Interviewer: The target is a DUF3343 domain-containing protein from Planctomycetota, possibly just one domain of it: MHDVILVQSTTHAIRIEKLLKKAELQVKLVPVPRHLSSDCGVAVRILADERNRCEEILSENSTPFEQIASLKK

The starting design is an 83-residue minibinder: SNFERRIVKRFLRKLYKKVRRIYRENGLSPDAKIVRQVARDGYMFYQEEFGGDELTFNDVYRLTMEVVREVEAEGGDDDDDDN

Here is the predicted structure of the unmutated complex.
């Protein structure tokens, strides 16, 4: 089960990926799914079980993002 | 200036190669939309690093297109032999 962190720019996505990797979370940069964004860009894919931990880390580091969306089948 | 252009171009090259790898790992190729977003990121980087108005967005976009052409001519990011 995965969620995606949607961001304002590719640079934001890369920064978030580095930050969460330092915290030893499982993250990967992926193309933004078309149905989740108006722009064709990059998002940060995370484990759904780690979503709360990801939000906590982003908040602690004052790291902006647009939203976190679930990747459901 | 040539120095500023070189620094911005180096940023664009690193960013584009990373974006290209992300897309290709997911069975996609970068399109015009993501290339323009790379150029936008490069322009933001330029403004933050130098604070000047010498380069316009269009100048940075042209640099981005140079980077795209150069990277694609090299045959990819990590699959060709170096010579």
């Amino acid at each position: 089960m995965h969620d995606v962190i949607l961001v304002q720019s590719t640079t934001h996505a890369i920064r978030i990926e580095k930050l969460l990797k330092k915290a030893e979370l499982q993250v990967k940069l992926v193309p933004v799914p078309r149905h989740l964004s108006s722009d064709c860009g990059v998002a940060v894919r995370i484990l759904a079980d780690e979503r709360n931990r990801c939000e906590e880390i982003l908040s602690e580091n004052s790291t902006p993002f647009e939203q976190i969306a679930s990747l459901k089948k | 200036s040539n120095f500023e252009r070189r620094i911005v171009k180096r940023f664009l090259r690193k960013l584009y190669k990373k974006v290209r790898r992300i897309y290709r790992e997911n069975g996609l190729s970068p399109d015009a939309k993501i290339v323009r977003q790379v150029a936008r990121d490069g322009y933001m980087f330029y403004q933050e690093e130098f604070g000047g108005d010498e380069l316009t967005f269009n100048d940075v976009y042209r640099l981005t297109m140079e980077v795209v052409r150069e990277v694609e001519a090299e045959g990819g990011d990590d699959d060709d032999d170096d010579n």

How does it sit?

Designer: All structures and outcomes here are computed predictions, not measurements. On the binder's first helix, K18 touches target I14 and forms a salt bridge with E17, while I22 lies against target L29, V30 and P31. Binder Y23, N26 and loop residue L28 also gather around P31, and Y23 hydrogen-bonds to the backbone of target G41. On the second helix, binder I34 touches G41, and D41 hydrogen-bonds to target T10 and T11.

Interviewer: Take K18R with D41E, lengthening both charged residues. What's the predicted effect on binding?

Designer: Positive, and this variant becomes the incumbent. R18 keeps the salt bridge but leaves I14. E41 retains the hydrogen bonds, adds one to T10's side chain and packs against target S9 and T10. Longer reach may help, though neither substitution can be credited alone.

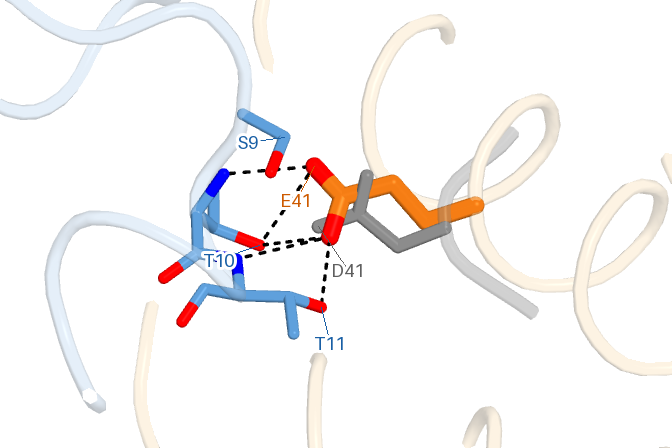
D41E beside target S9, T10 and T11, with the old side chain gray, the new one orange and target residues blue. Throughout, dashed lines are the polar contacts of just the one model drawn; the discussion ignores those that don't recur across predictions.

Interviewer: E25D and I34L change a first-helix residue grazing target K28 and the one resting on G41. How does modelled binding shift, if at all?

Designer: It hardly shifts, so the incumbent stays. D25 has no lasting contact, and L34 still rests on G41. Both substitutions preserve the chemistry, which probably suffices here.

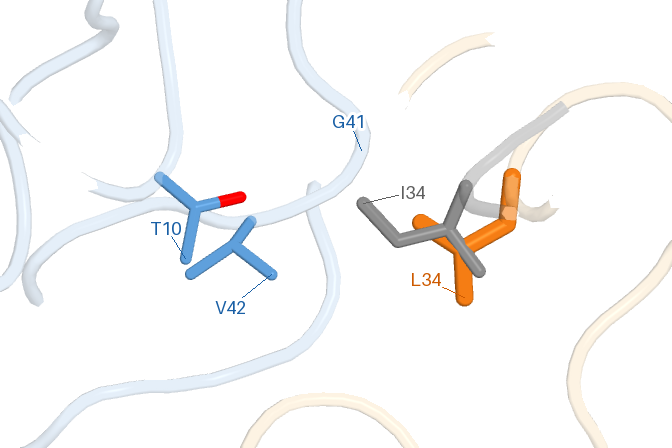
I34L with target T10, G41 and V42.

Interviewer: Y23A and L28F alter two residues touching target P31. Is this variant predicted to bind more tightly than the incumbent?

Designer: No, much less tightly, and it has no reliable placement on the target. Removing the tyrosine ring or enlarging the loop residue could be responsible.

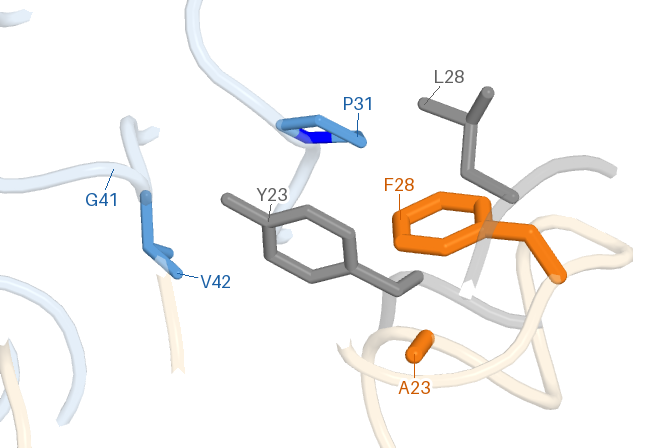
Y23A and L28F with target P31, G41 and V42.

Interviewer: A32E adds a charge on the second helix, where alanine has no regular target contact. Does predicted affinity fall?

Designer: No, it is about preserved. Glutamate doesn't engage the target either, which likely explains the tolerance. The incumbent keeps A32.

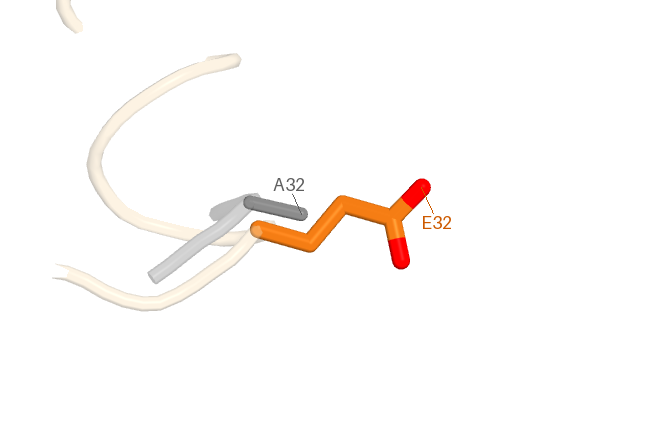
A32E, with no target residue near enough to draw.

Interviewer: In the incumbent, I22 nestles against target L29, V30, P31 and V42. Is I22F expected to keep, gain or lose binding?

Designer: Likely to lose a great deal. Phenylalanine touches the same residues, but binder Y23 loses its P31 contact and G41 hydrogen bond, and K33 its bond to target S38. The ring seems too bulky to let its neighbours settle.

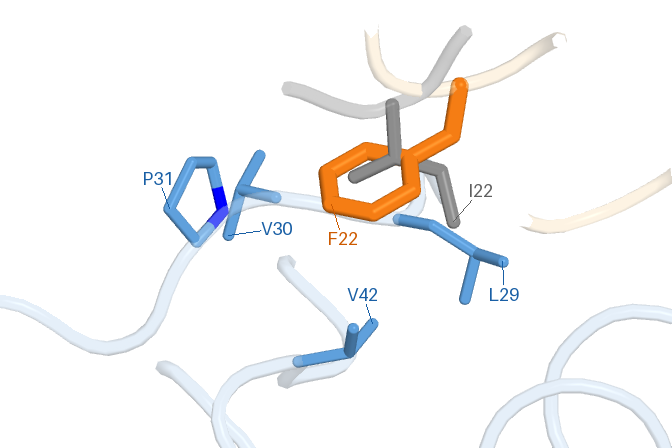
I22F with target L29, V30, P31 and V42.

Interviewer: V19L enlarges a first-helix residue that touches target T10. What's the computed effect?

Designer: Neutral, so V19 stays. Leucine also reaches target V42, and binder Q37 gains a hydrogen bond to T10, but I34 leaves G41 and E41 loses a bond to T11. The gains and losses may cancel.

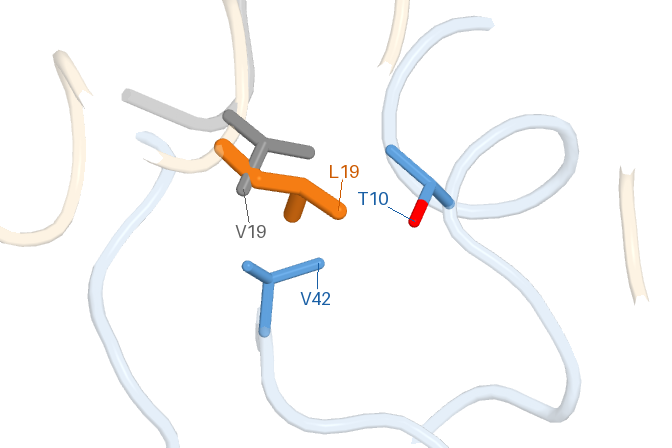
V19L with target T10 and V42.

Interviewer: Y23F removes the hydroxyl from the ring that meets target P31 and bonds to G41. Does predicted binding move?

Designer: Not appreciably, and tyrosine stays. Phenylalanine still lies against P31 without the hydrogen bond, suggesting that the ring matters more than the hydroxyl.

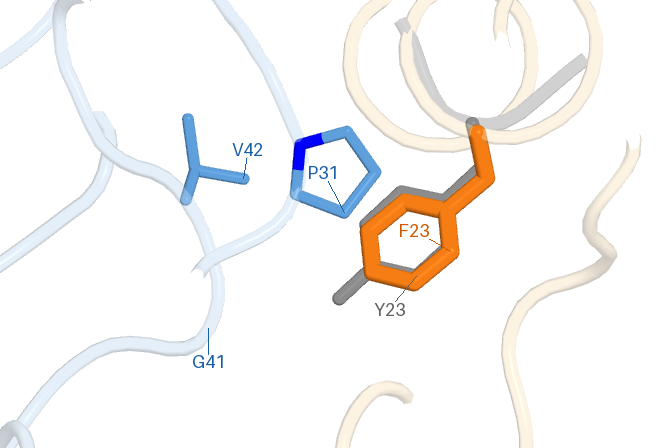
Y23F with target P31, G41 and V42.

Interviewer: R18Q replaces the arginine paired with target E17. Is modelled binding tighter?

Designer: No, weaker. Glutamine touches target I14 but, being uncharged, cannot form the salt bridge. That is the probable cost.

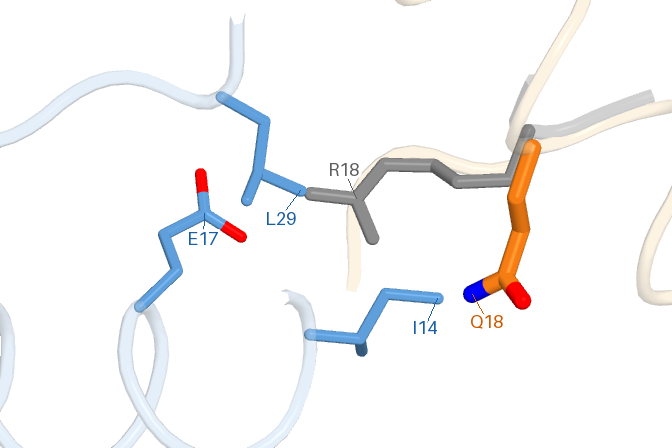
R18Q with target I14, E17 and L29.

Interviewer: Suppose R18Q comes with L28F, in the loop beside target P31. Is a loss of affinity predicted?

Designer: Yes, affinity is lost. Q18 again has only I14, and F28 just brushes P31. The drop resembles that of R18Q alone, so L28F offers no rescue, and Y23A looks the likelier cause of the earlier collapse.

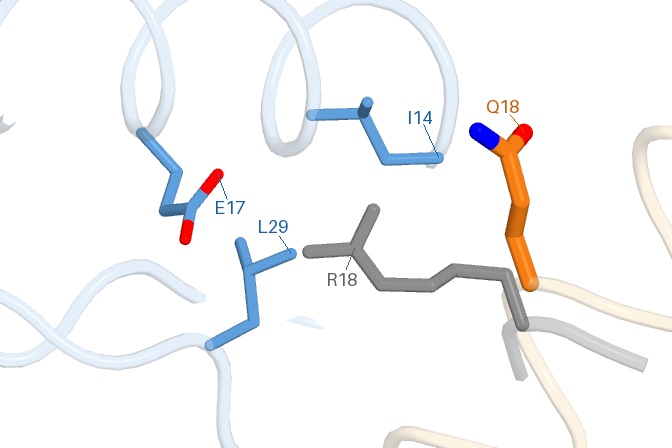
R18Q in the double variant, with target I14, E17 and L29.

Interviewer: I22W sets tryptophan where isoleucine meets target L29, V30, P31 and V42. Should we expect binding to hold, rise or fall?

Designer: To fall steeply, with no dependable docked structure. As with phenylalanine, the side chain probably exceeds the available room.

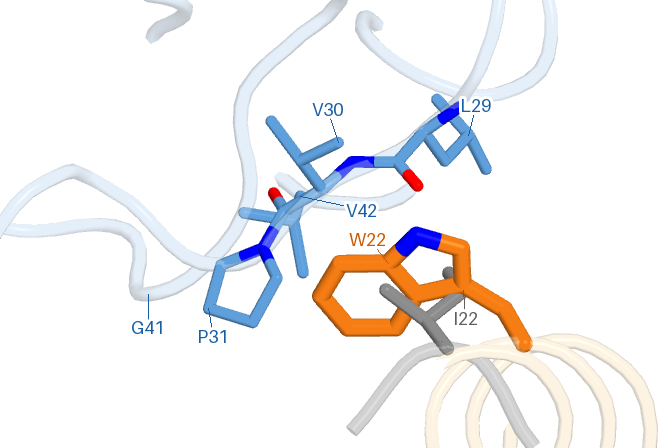
I22W with target L29, V30, P31, G41 and V42.

Interviewer: Y23E trades the ring by target P31 and G41 for an acid. What's the predicted effect?

Designer: Strongly negative, and the binder's position becomes uncertain. Glutamate presumably cannot replace a flat ring against proline, and its charge would be costly to bury.

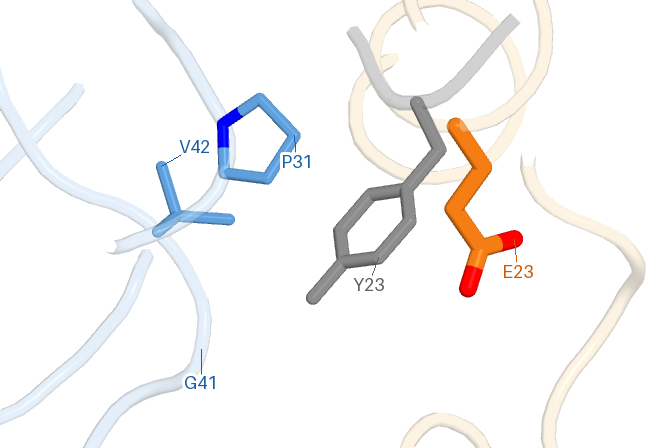
Y23E with target P31, G41 and V42.

Interviewer: I22D puts a short acid at the contact with target L29, V30, P31 and V42. Which way does computed binding go?

Designer: Sharply downward, again without a trustworthy arrangement. This patch is hydrophobic, so aspartate would likely give up its water with little in return.

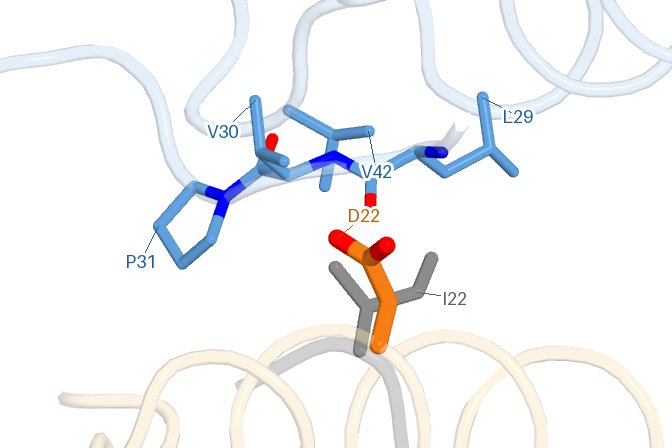
I22D laid onto the earlier design's pose, with target L29, V30, P31 and V42.

Interviewer: K33I replaces a second-helix lysine that hydrogen-bonds to the backbone of target S38. Is it predicted to bind more tightly?

Designer: Yes, and it becomes the incumbent. I33 has no persistent target contact. Elsewhere, binder L15 gains packing on T10, V19 on V42 and Y23 on G41, while I34 leaves G41. Similar shifts appear in neutral variants, so the contacts don't explain the gain.

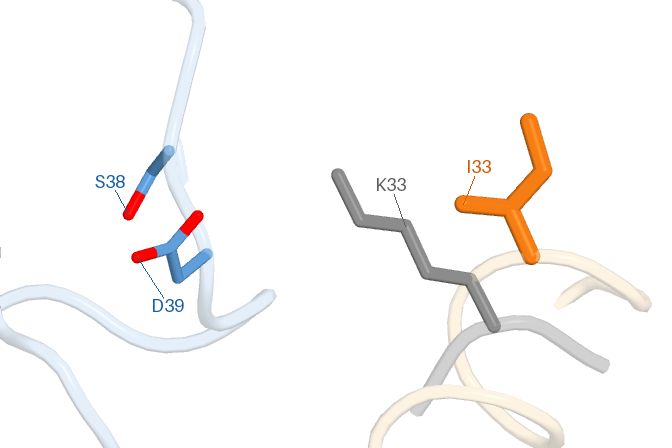
K33I with target S38 and D39.

Interviewer: Consider R18K with Q37N. R18 now touches target I14 as well as pairing with E17. Q37, on the second helix, bonds to the backbone of target S38, D39 and G41 and packs against D39 and C40. Does modelled affinity drop?

Designer: Yes, it drops. K18 keeps only I14, and N37 merely skims the target loop, probably too short for those hydrogen bonds. Lysine does reach E17 in the starting design, and either substitution could contribute to the loss.

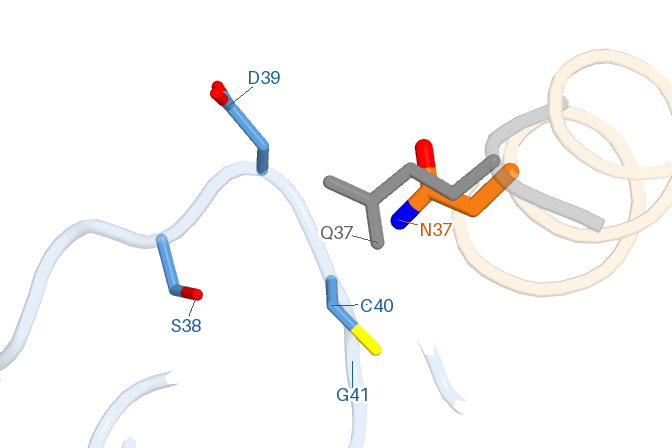
Q37N with target S38, D39, C40 and G41.

Interviewer: Y23M and E41M replace the ring on target P31 and G41 and the acid that meets S9 and bonds to T10. Is binding expected to be kept, gained or lost?

Designer: Lost, by a wide margin, with no convincing pose. Methionine offers neither an aromatic face nor glutamate's hydrogen bonding, though the two effects can't be separated.

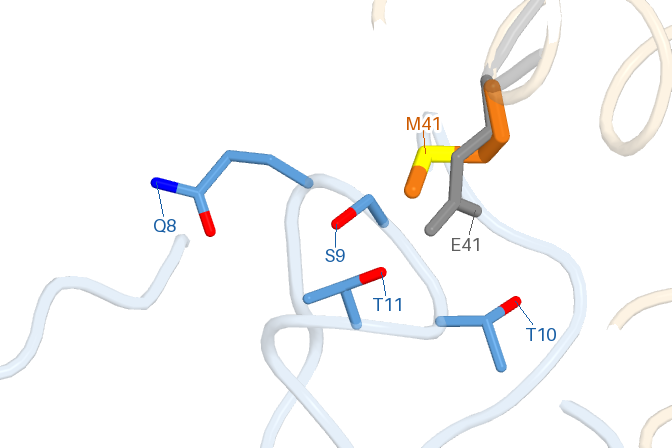
E41M laid onto the earlier design's pose, with target Q8, S9, T10 and T11.

Interviewer: L15I changes a first-helix residue lying against target T10. What's the predicted effect?

Designer: Positive, so it is carried forward. I15 touches the same threonine. Its branching nearer the backbone may fit better, but the contacts show no clear reason.

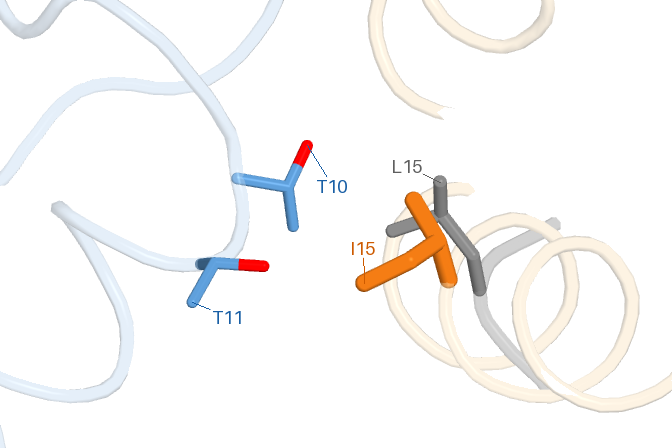
L15I with target T10 and T11.

Interviewer: Which design comes out best overall?

Designer: The one carrying L15I, K18R, K33I and D41E, which has a confidently modelled interface and is predicted to bind far better than the start: SNFERRIVKRFLRKIYKRVRRIYRENGLSPDAIIVRQVAREGYMFYQEEFGGDELTFNDVYRLTMEVVREVEAEGGDDDDDDN

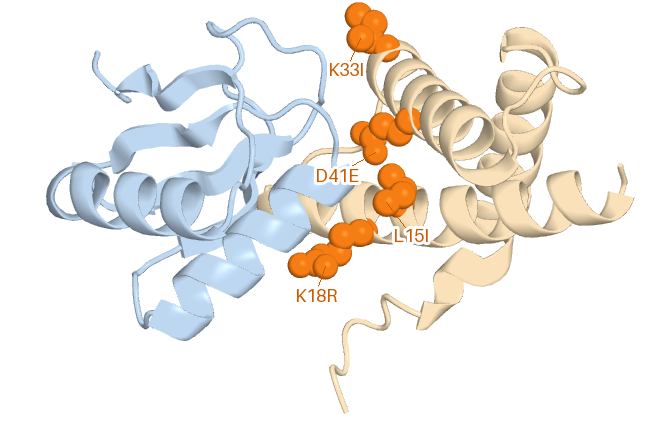
The final complex, target pale blue and binder pale orange, with side chains that differ from the start as orange spheres.

Interviewer: What does this target want from a binder?

Designer: The predictions favor a compact hydrophobic side chain, isoleucine, at binder position 22 against target L29, V30, P31 and V42. Beside it they favor an aromatic ring at 23, with N26 and L28 also surrounding P31. Aliphatic residues at 15 and 19 cover target T10, and a positive charge at 18 pairs with E17.

On the second helix, the best design uses long polar side chains to reach the target's backbone: Q37 to S38, D39 and G41, R40 to Q8 and D39, and E41 to T10. The evidence there is less direct, since 37 and 41 change only alongside other positions and R40 is never varied. Isoleucine is preferred to lysine at 33, for unclear reasons.

The predictions argue against large rings or an acid at 22, against losing the ring at 23, and against removing the charge at 18.